# Varying a nanobody against a RelE/ParE family toxin

The target is a type II toxin-antitoxin system RelE/ParE family toxin from Actinomycetes: MAWDVQMTKEVRKWLRQLSPGDLRRAERRLDQLATNGPELSMPHARQLDKNLYELRFTASNVEQRVTYTFEPERRVITLTQFRKQRQRETRHVQRAREVARDWHRQRAHFEQRGGKDPLDDTTRWRPKP

The starting binder is a 120-residue nanobody, numbered sequentially: EVQLVESGGGLVQPGGSLRLSCTTSTSLFSKYDMGWYRQAPGKQRELVASIDTDGDTDYADSMKGRFTISRDNARNTVFLEMNNLTTEDTAVYYCNAFWIIPEEGILLYWGQGTQVTVSS

Predicted structure:
């Protein structure tokens, strides 16, 4: 029972610069997210706020975070990416909150009035069957 | 397997210009996000510019206004035009090609790089 993972352009841009080995690590975590959804927990995921989570892994020898939020219909939206830095963690989490808020606002607007669907700018991730 | 071949590097004086090209072996070029990265000795590889399948571009802050990325889907080629070069632009420049295929995974290919040297 897989979740529909959608990647924003920010997360896609970050993935593009990874080495092949680091990319395989990121793929494994994305597969875990797609398989487990809200049940994914430490050490691989942590809740940051109401309906805001971080996916956790190491790439390029640095701890990486990808934030995500859930929607209806088993959909998971990845939002931001950052490297874990003690001094700047609060700033990164606050940005993720703002991006999540903006996402949900834009989705609600689309569902109510039509127009531009923010999902048109995302890329789907699905694990192999 | 997609192969990427960079060309157009070389020696140039400060203030000069170069145009890098990256040609791909795939007929599916239009499906790939393309990017240029560079690595100077002793430094980590960094983004220079990228262009996605929609034509949206992104540049590192230090390259804005001096470098231009473009793509020619008919020729399976991405370009990087570099102007007003300084010695700090000396590096090996790499292109890459990136495509997420649902249920098949991520395709990411790197070229072998082309050397750019800015020296008087």
């Amino acid at each position: 029972m897989a979740w529909d993972v959608q990647m924003t352009k920010e997360v896609r841009k970050w993935l593009r610069q990874l080495s092949p080995g680091d990319l395989r690590r990121a793929e494994r975590r994305l597969d875990q997210l797609a398989t487990n959804g809200p049940e994914l927990s430490m050490p691989h995921a942590r809740q940051l706020d109401k309906n805001l989570y971080e996916l956790r892994f190491t790439a390029s020898n640095v701890e990486q975070r990808v934030t995500y939020t859930f929607e209806p219909e088993r959909r998971v939206i990845t939002l931001t990416q950052f490297r874990k830095q003690r001094q700047r963690e609060t700033r990164h989490v606050q940005r993720a909150r703002e991006v999540a808020r903006d996402w949900h606002r834009q989705r609600a607007h689309f569902e109510q009035r039509g127009g531009k669907d923010p999902l048109d700018d995302t890329t789907r991730w699905r694990p192999k069957p | 397997e997609v192969q990427l071949v960079e060309s157009g590097g070389g020696l140039v004086q400060p203030g000069g210009s170069l145009r890098l090209s990256c040609t791909t072996s795939t007929s599916l070029f239009s499906k790939y996000d393309m990017g240029w990265y560079r690595q100077a000795p002793g430094k980590q590889r960094e983004l220079v510019a990228s262009i996605d399948t929609d034509g949206d571009t992104d540049y590192a802050d230090s390259m804005k206004g001096r470098f231009t990325i473009s793509r020619d889907n008919a020729r399976n080629t991405v370009f990087l035009e570099m102007n007003n070069l300084t010695t700090e632009d000396t590096a090996v420049y790499y292109c890459n090609a990136f495509w997420i295929i649902p249920e098949e995974g991520i395709l990411l290919y790197w070229g072998q790089g082309t050397q750019v040297t800015v020296s008087s």

The site includes a basic helix carrying target Lys9, Arg12, Lys13 and Arg16, faced by aspartates from the binder's CDR1 and CDR2 loops. The binder's CDR3 covers target Met7, Leu15, Leu23 and Trp125 and runs alongside target Arg126.

All structures and effects here are a model's predictions, plausible but untested by experiment. Each step alters the best design so far, and its changes are kept only if it improves on that design.

## Step 1: Asp58Leu, Pro102Ser, Glu104Gly, Ile106Gly

What happens to predicted binding with these changes?

Result: It gets much weaker, and the model cannot place the binder reliably. Leucine cannot keep Asp58's salt bridge to target Lys13, and glycine removes the side chain that covered target Leu23 and Trp125. Trading a proline away and adding glycines may also loosen CDR3.

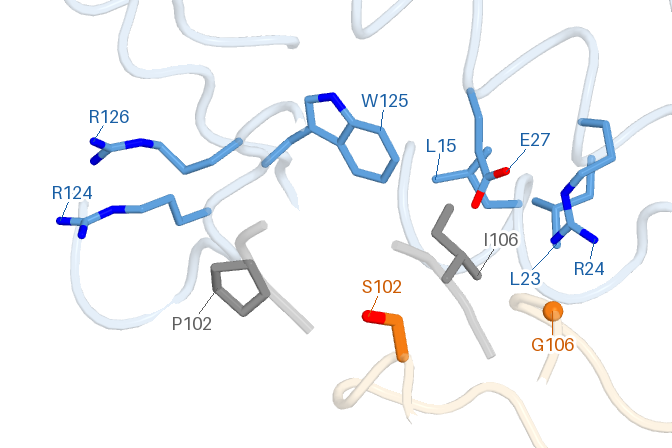
Ile106Gly and Pro102Ser, laid onto the earlier pose near target Leu23, Trp125 and Arg126, with old side chains gray, new ones orange and target residues blue. Each close-up shows one of several predicted models, with close polar atoms joined by dashes; a bond that most other predictions lack is treated as absent in the text.

## Step 2: Asp52Pro, Asp58Phe, Gly105Arg

Do these changes leave predicted binding unchanged?

Result: No, it falls sharply, with no dependable pose. CDR2 gives up the aspartates that paired with target Lys9 and Lys13, while CDR3 gains a positive charge. Together these probably suit a basic surface poorly.

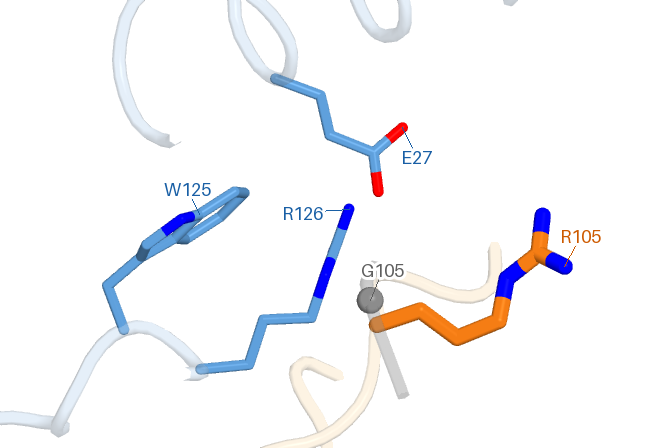
Gly105Arg beside target Glu27, Trp125 and Arg126.

## Step 3: Thr53Glu, Phe98Glu, Glu103Leu

Could you tell me whether these changes tend to improve or spoil predicted binding?

Result: They spoil it badly, leaving the pose uncertain. In CDR3, Phe98 rested against target Leu15 and Arg16, and Glu103 against target Arg126. Even near arginines, glutamate is probably a poor replacement for a ring covering a leucine.

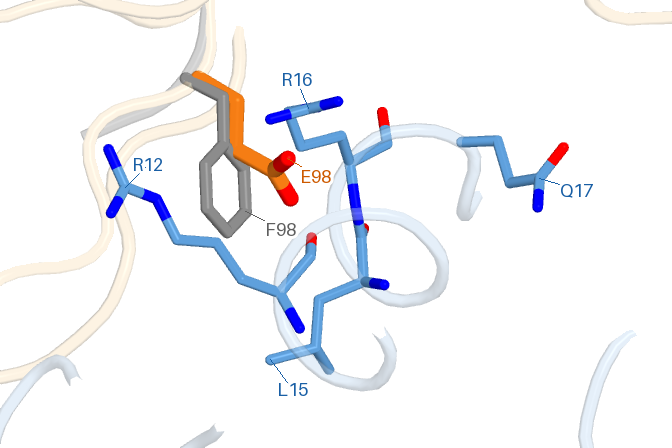
Phe98Glu, laid onto the earlier pose near target Arg12, Leu15 and Arg16.

## Step 4: Ser50Gly, Ile100Asn, Glu104Pro, Ile106Leu

Before we order this variant, is it expected to bind better or worse than the best design so far?

Result: Far worse, and the pose shifts. Gly50 lacks serine's hydrogen bond to target Arg16. Polar Asn100 only grazes the patch where isoleucine covered target Met7, Thr123 and Trp125, and Leu106 makes no lasting contact. Pro104 settles against target residues 125 to 128, apparently without compensating.

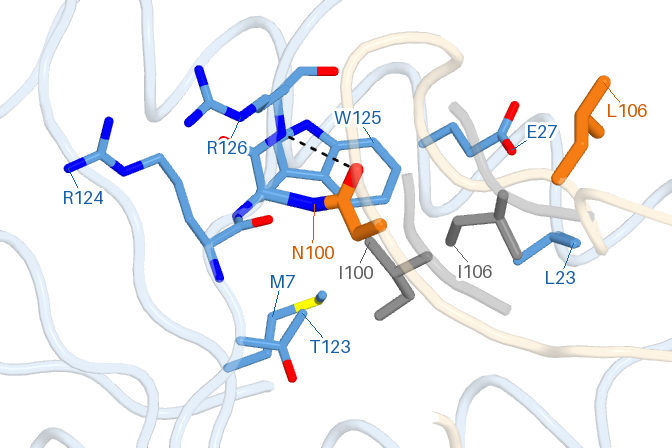
Ile100Asn and Ile106Leu near target Met7, Leu23 and Trp125.

## Step 5: Ser50Trp, Gly105Arg, Ile106Val, Leu108Tyr

What does the model expect of binding if we make these changes?

Result: It gets weaker. Trp50 lies against target Lys13 and Arg16 but loses serine's hydrogen bond. Smaller Val106 loses contact with target Glu27, and Tyr108 moves from target Leu23 to Pro20. These losses seem to outweigh Arg105's new salt bridge with target Asp31.

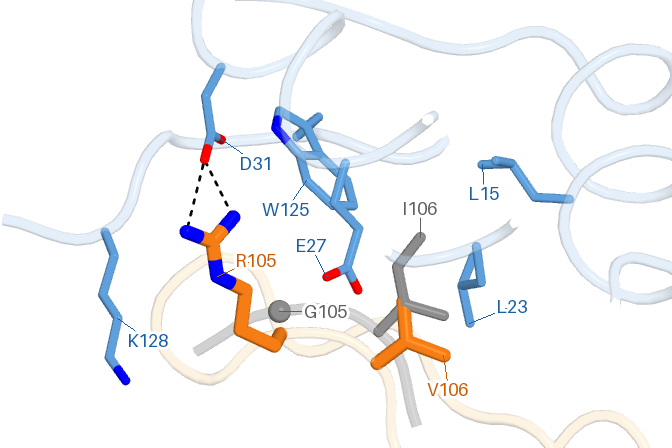
Ile106Val and Gly105Arg near target Leu23, Glu27, Asp31 and Trp125.

## Step 6: Asp33Glu, Phe98Leu, Ile100Leu, Glu103Thr

Is predicted binding the same after these changes?

Result: No, it drops steeply, and no convincing complex forms. Asp33 in CDR1 bridged target Arg12 and Arg16; glutamate keeps the charge but lengthens the reach. Both leucines keep hydrophobicity but alter shape. Similar chemistry may not be enough here, though no single change can be blamed.

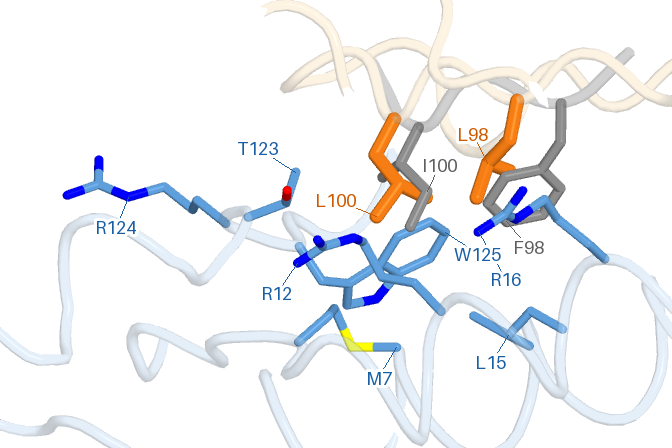
Ile100Leu and Phe98Leu near target Met7, Leu15, Arg16 and Trp125.

## Step 7: Asp54Arg, Phe98Met, Pro102Ala

Do these changes tend to help or harm modelled binding?

Result: They help, and all three are carried forward. Asp54 in CDR2 paired with target Lys9 but sat near the like charge of target Asp121. Arg54 instead forms a salt bridge with Asp121 and a hydrogen bond to the target's Asp120 backbone, plausibly turning repulsion into attraction.

Flexible Met98 keeps target Leu15 and Arg16 and adds Arg12, while Ala102 only brushes target Arg126. The gain comes despite target Arg16 losing its salt bridge to binder Asp33 and its hydrogen bond to binder Ser50.

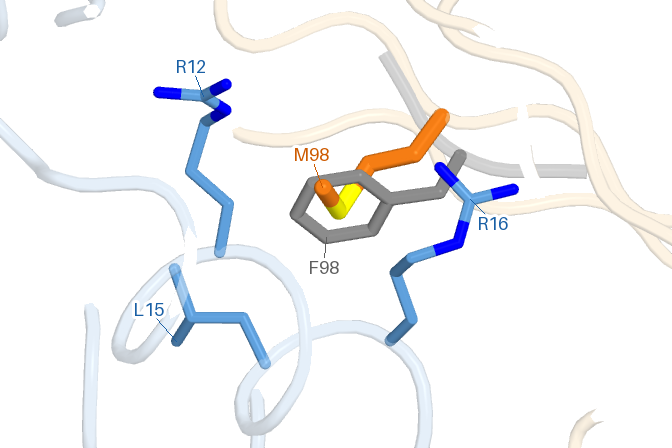
Phe98Met beside target Arg12, Leu15 and Arg16.

## Step 8: Arg54Asp, Ile100Leu, Glu104Ala

If we order this variant, should we expect better or worse binding than from the best design so far?

Result: Much worse, with no trustworthy pose. Position 54 gives up its pairing with target Asp121, and Glu104 had only skimmed target Lys128. Since the starting design docks with Asp54, suspicion falls on Leu100, whose different branching may fit poorly against target Met7 and Trp125.

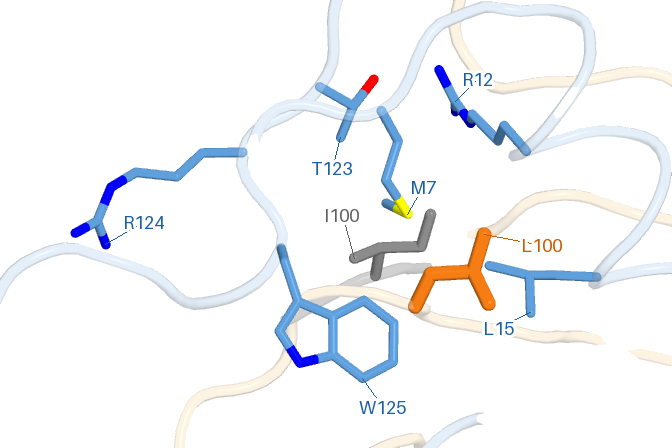
Ile100Leu near target Met7, Thr123 and Trp125.

## Step 9: Arg54Asp, Met98Phe, Ile101Val, Ala102Pro

What becomes of predicted binding with these changes?

Result: It improves, and this becomes the best design so far. Asp54 pairs with target Lys9 again, Phe98 covers target Leu15 and Arg16, and Pro102 rests against target Arg126. Binder Asp33 and Ser50 regain their salt bridge and hydrogen bond to Arg16.

These reversions leave Ile101Val as the only difference from the start, isolating its benefit. The contacts do not explain it: Ile101 merely grazed target Trp125, and Val101 has no steady partner. An effect on CDR3's shape is one possibility.

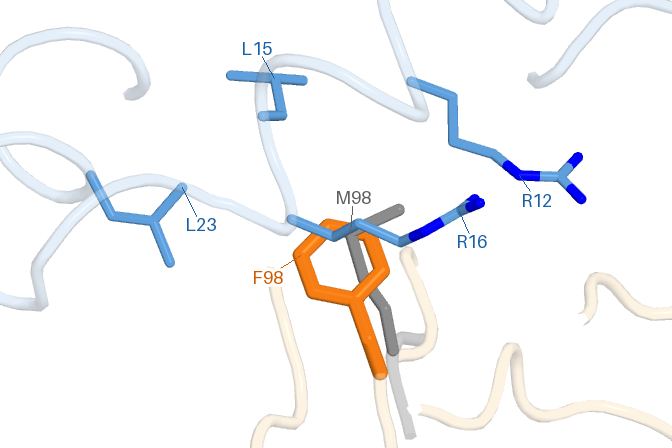
Met98Phe near target Arg12, Leu15 and Arg16.

## Step 10: Phe98Trp, Ile100Val, Pro102Gln

Does modelled binding stay level with these changes?

Result: No, it falls a long way, and the pose is unresolved. Tryptophan may crowd target Leu15 and Arg16, valine may fall short of target Met7 and Trp125, and glutamine lacks proline's rigidity beside target Arg126.

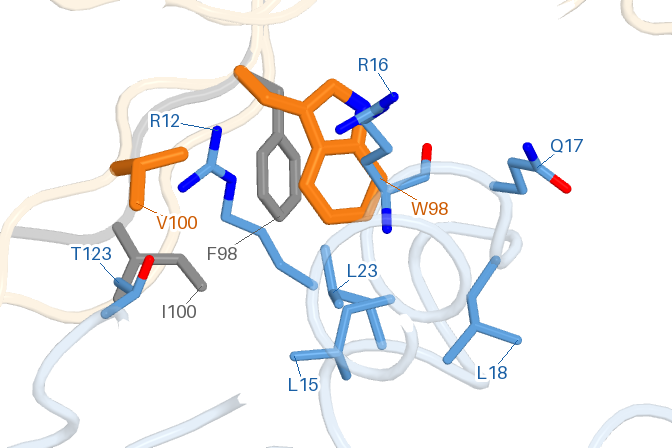
Ile100Val and Phe98Trp, laid onto the earlier pose near target Leu15, Arg16 and Thr123.

## Step 11: Asp54Gly, Asp56Gly, Phe98Met, Pro102Ala

Would you say these changes improve or spoil predicted binding?

Result: They spoil it severely, and docking becomes unreliable. Met98 and Ala102 were tolerated in step 7, so the likelier cause is the glycines, which remove two salt bridges to target Lys9 and may slacken CDR2.

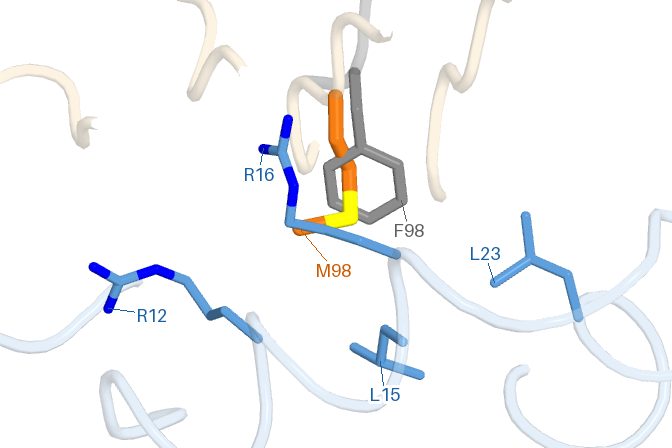
Phe98Met near target Arg12, Leu15 and Arg16.

## Step 12: Pro102Trp, Glu103Gly, Glu104Ala

As a candidate to order, is this predicted to bind better or worse than the best design so far?

Result: Worse. Trp102 spreads across target Arg124, Trp125 and Arg126, but Gly103 loses the backbone hydrogen bond and close contact with Arg126. Ala104 still just brushes target Lys128. Removing two acids beside this basic loop may cost more than the ring adds.

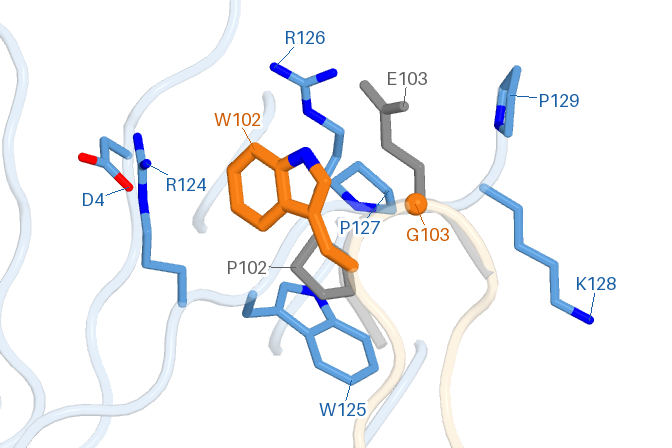
Pro102Trp and Glu103Gly along target Arg124, Trp125 and Arg126.

## Step 13: Asp54Ser, Pro102Tyr, Ile106Leu

What happens to expected binding if we go with these changes?

Result: It gets much weaker. Ser54 loses the salt bridge to target Lys9 and finds no replacement. Yet Tyr102 hydrogen-bonds to target Arg124, and Leu106 keeps isoleucine's partners while adding target Leu15. The lost charge or proline may matter, but the contacts hardly explain so large a drop.

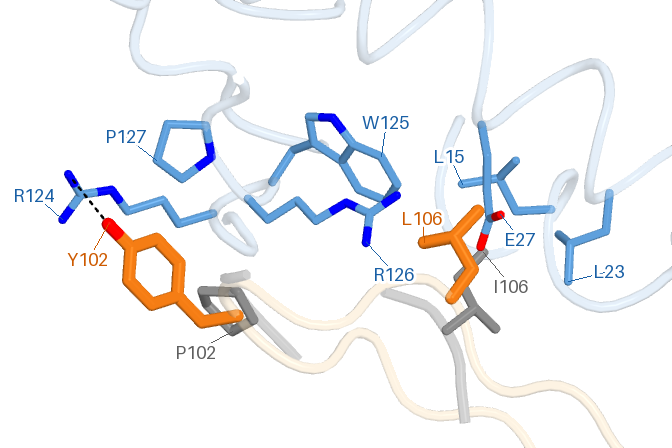
Ile106Leu and Pro102Tyr near target Leu15, Leu23, Arg124 and Arg126.

## Step 14: Ile100Tyr, Glu104Ser, Gly105Arg

Do these changes leave computed binding where it was?

Result: No, it declines greatly, with no settled pose. Tyrosine may be too bulky for isoleucine's place among target Met7, Thr123 and Trp125. The other changes make CDR3 more positive near target Lys128, which could add repulsion.

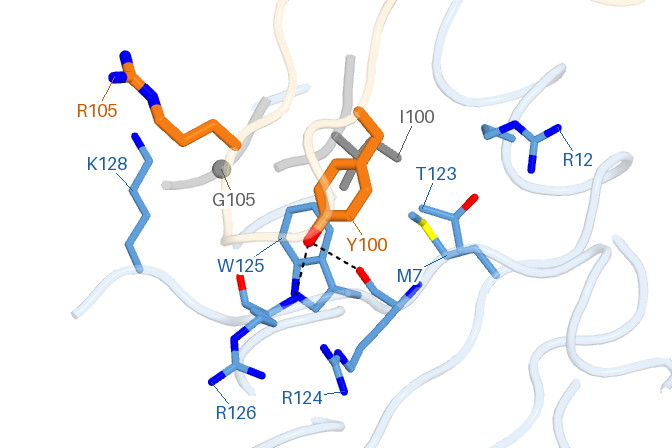
Ile100Tyr and Gly105Arg near target Met7, Trp125 and Lys128.

## Step 15: Asn96Tyr, Ile100Gln, Ile106Tyr

Could you say whether these changes help or hurt predicted binding?

Result: They hurt it greatly, and the binder's position is uncertain. Both isoleucines touching target Trp125 are replaced, one by a polar amide and one by a large ring, probably disrupting the hydrophobic fit. Asn96 had only light contact with target Arg16.

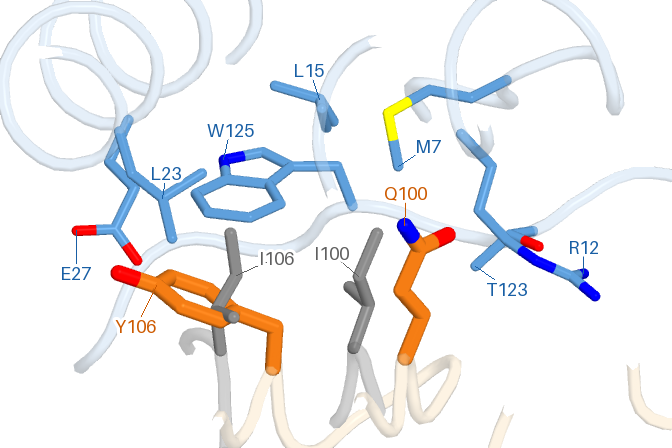
Ile106Tyr and Ile100Gln, laid onto the earlier pose near target Met7, Leu23 and Trp125.

## Step 16: Asp52Gln, Asp58Glu, Glu103Asp, Ile106Met

Were we to order this variant, would the model expect it to bind better or worse than the best design so far?

Result: Far worse. Gln52 trades salt bridges with target Lys9 and Arg12 for a hydrogen bond to Arg12, and shorter Asp103 loses the backbone bond to target Arg126. These losses apparently outweigh Glu58's salt bridge to target Lys13 and Met106's added contact with target Leu15.

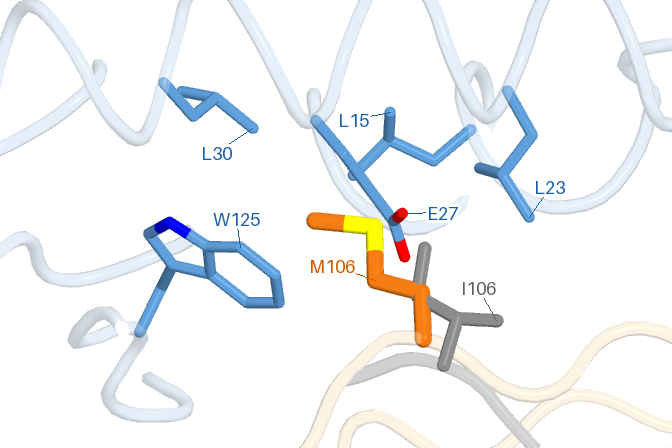
Ile106Met among target Leu15, Leu23, Glu27 and Trp125.

## Step 17: Asp33Tyr, Ser50Gln, Asp58Asn, Ile106Tyr

How does predicted binding respond to these changes?

Result: It gets far weaker, and no credible pose emerges. Tyr33 cannot form salt bridges with target Arg12 and Arg16, Gln50 may overreach serine's bond to Arg16, and Asn58 removes an acid near target Lys13. Tyr106 may also crowd target Leu23 and Trp125.

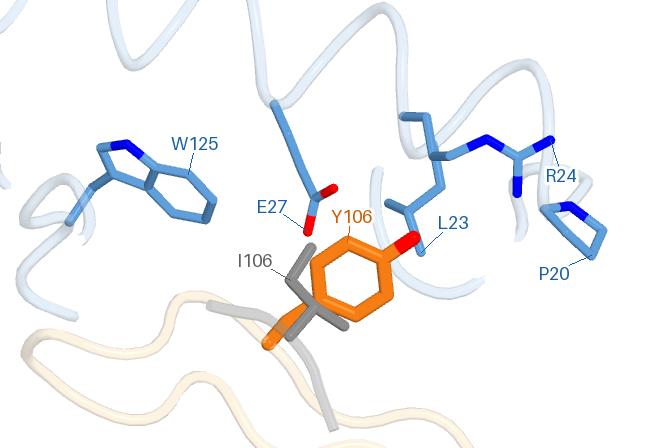
Ile106Tyr, laid onto the earlier pose near target Leu23, Glu27 and Trp125.

## The final design

The best design overall comes from step 9: EVQLVESGGGLVQPGGSLRLSCTTSTSLFSKYDMGWYRQAPGKQRELVASIDTDGDTDYADSMKGRFTISRDNARNTVFLEMNNLTTEDTAVYYCNAFWIVPEEGILLYWGQGTQVTVSS

It differs from the start only by Ile101Val, yet is predicted to bind far better, with a confidently modelled interface.

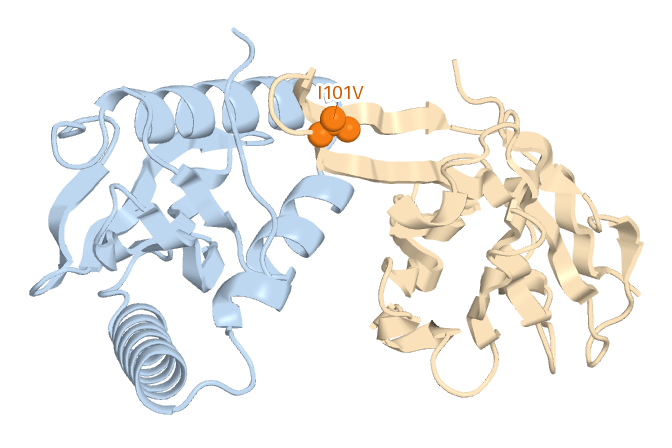
The final complex, with the target pale blue, the binder pale orange and the side chain that differs from the start as orange spheres.

## What this target wants

The predictions favor acids facing the target's basic helix: binder Asp33 for Arg12 and Arg16, and Asp52, Asp54 and Asp56 for Lys9, with Asp58 beside Lys13 and small Ser50 bonding to Arg16. Position 54 can alternatively use arginine to reach target Asp121.

In CDR3, they favor closely fitted hydrophobic side chains: Phe98, or possibly methionine, over target Leu15 and Arg16, and Ile100 and Ile106 against target Trp125 and the nearby Met7 and Leu23. Pro102 and Glu103 hold target Arg126, and valine is preferred at 101.

They argue against neutralizing the aspartates, replacing either isoleucine, losing the backbone bond at 103 or putting arginine at 105. Those changes always came with others, so their individual costs remain inferences.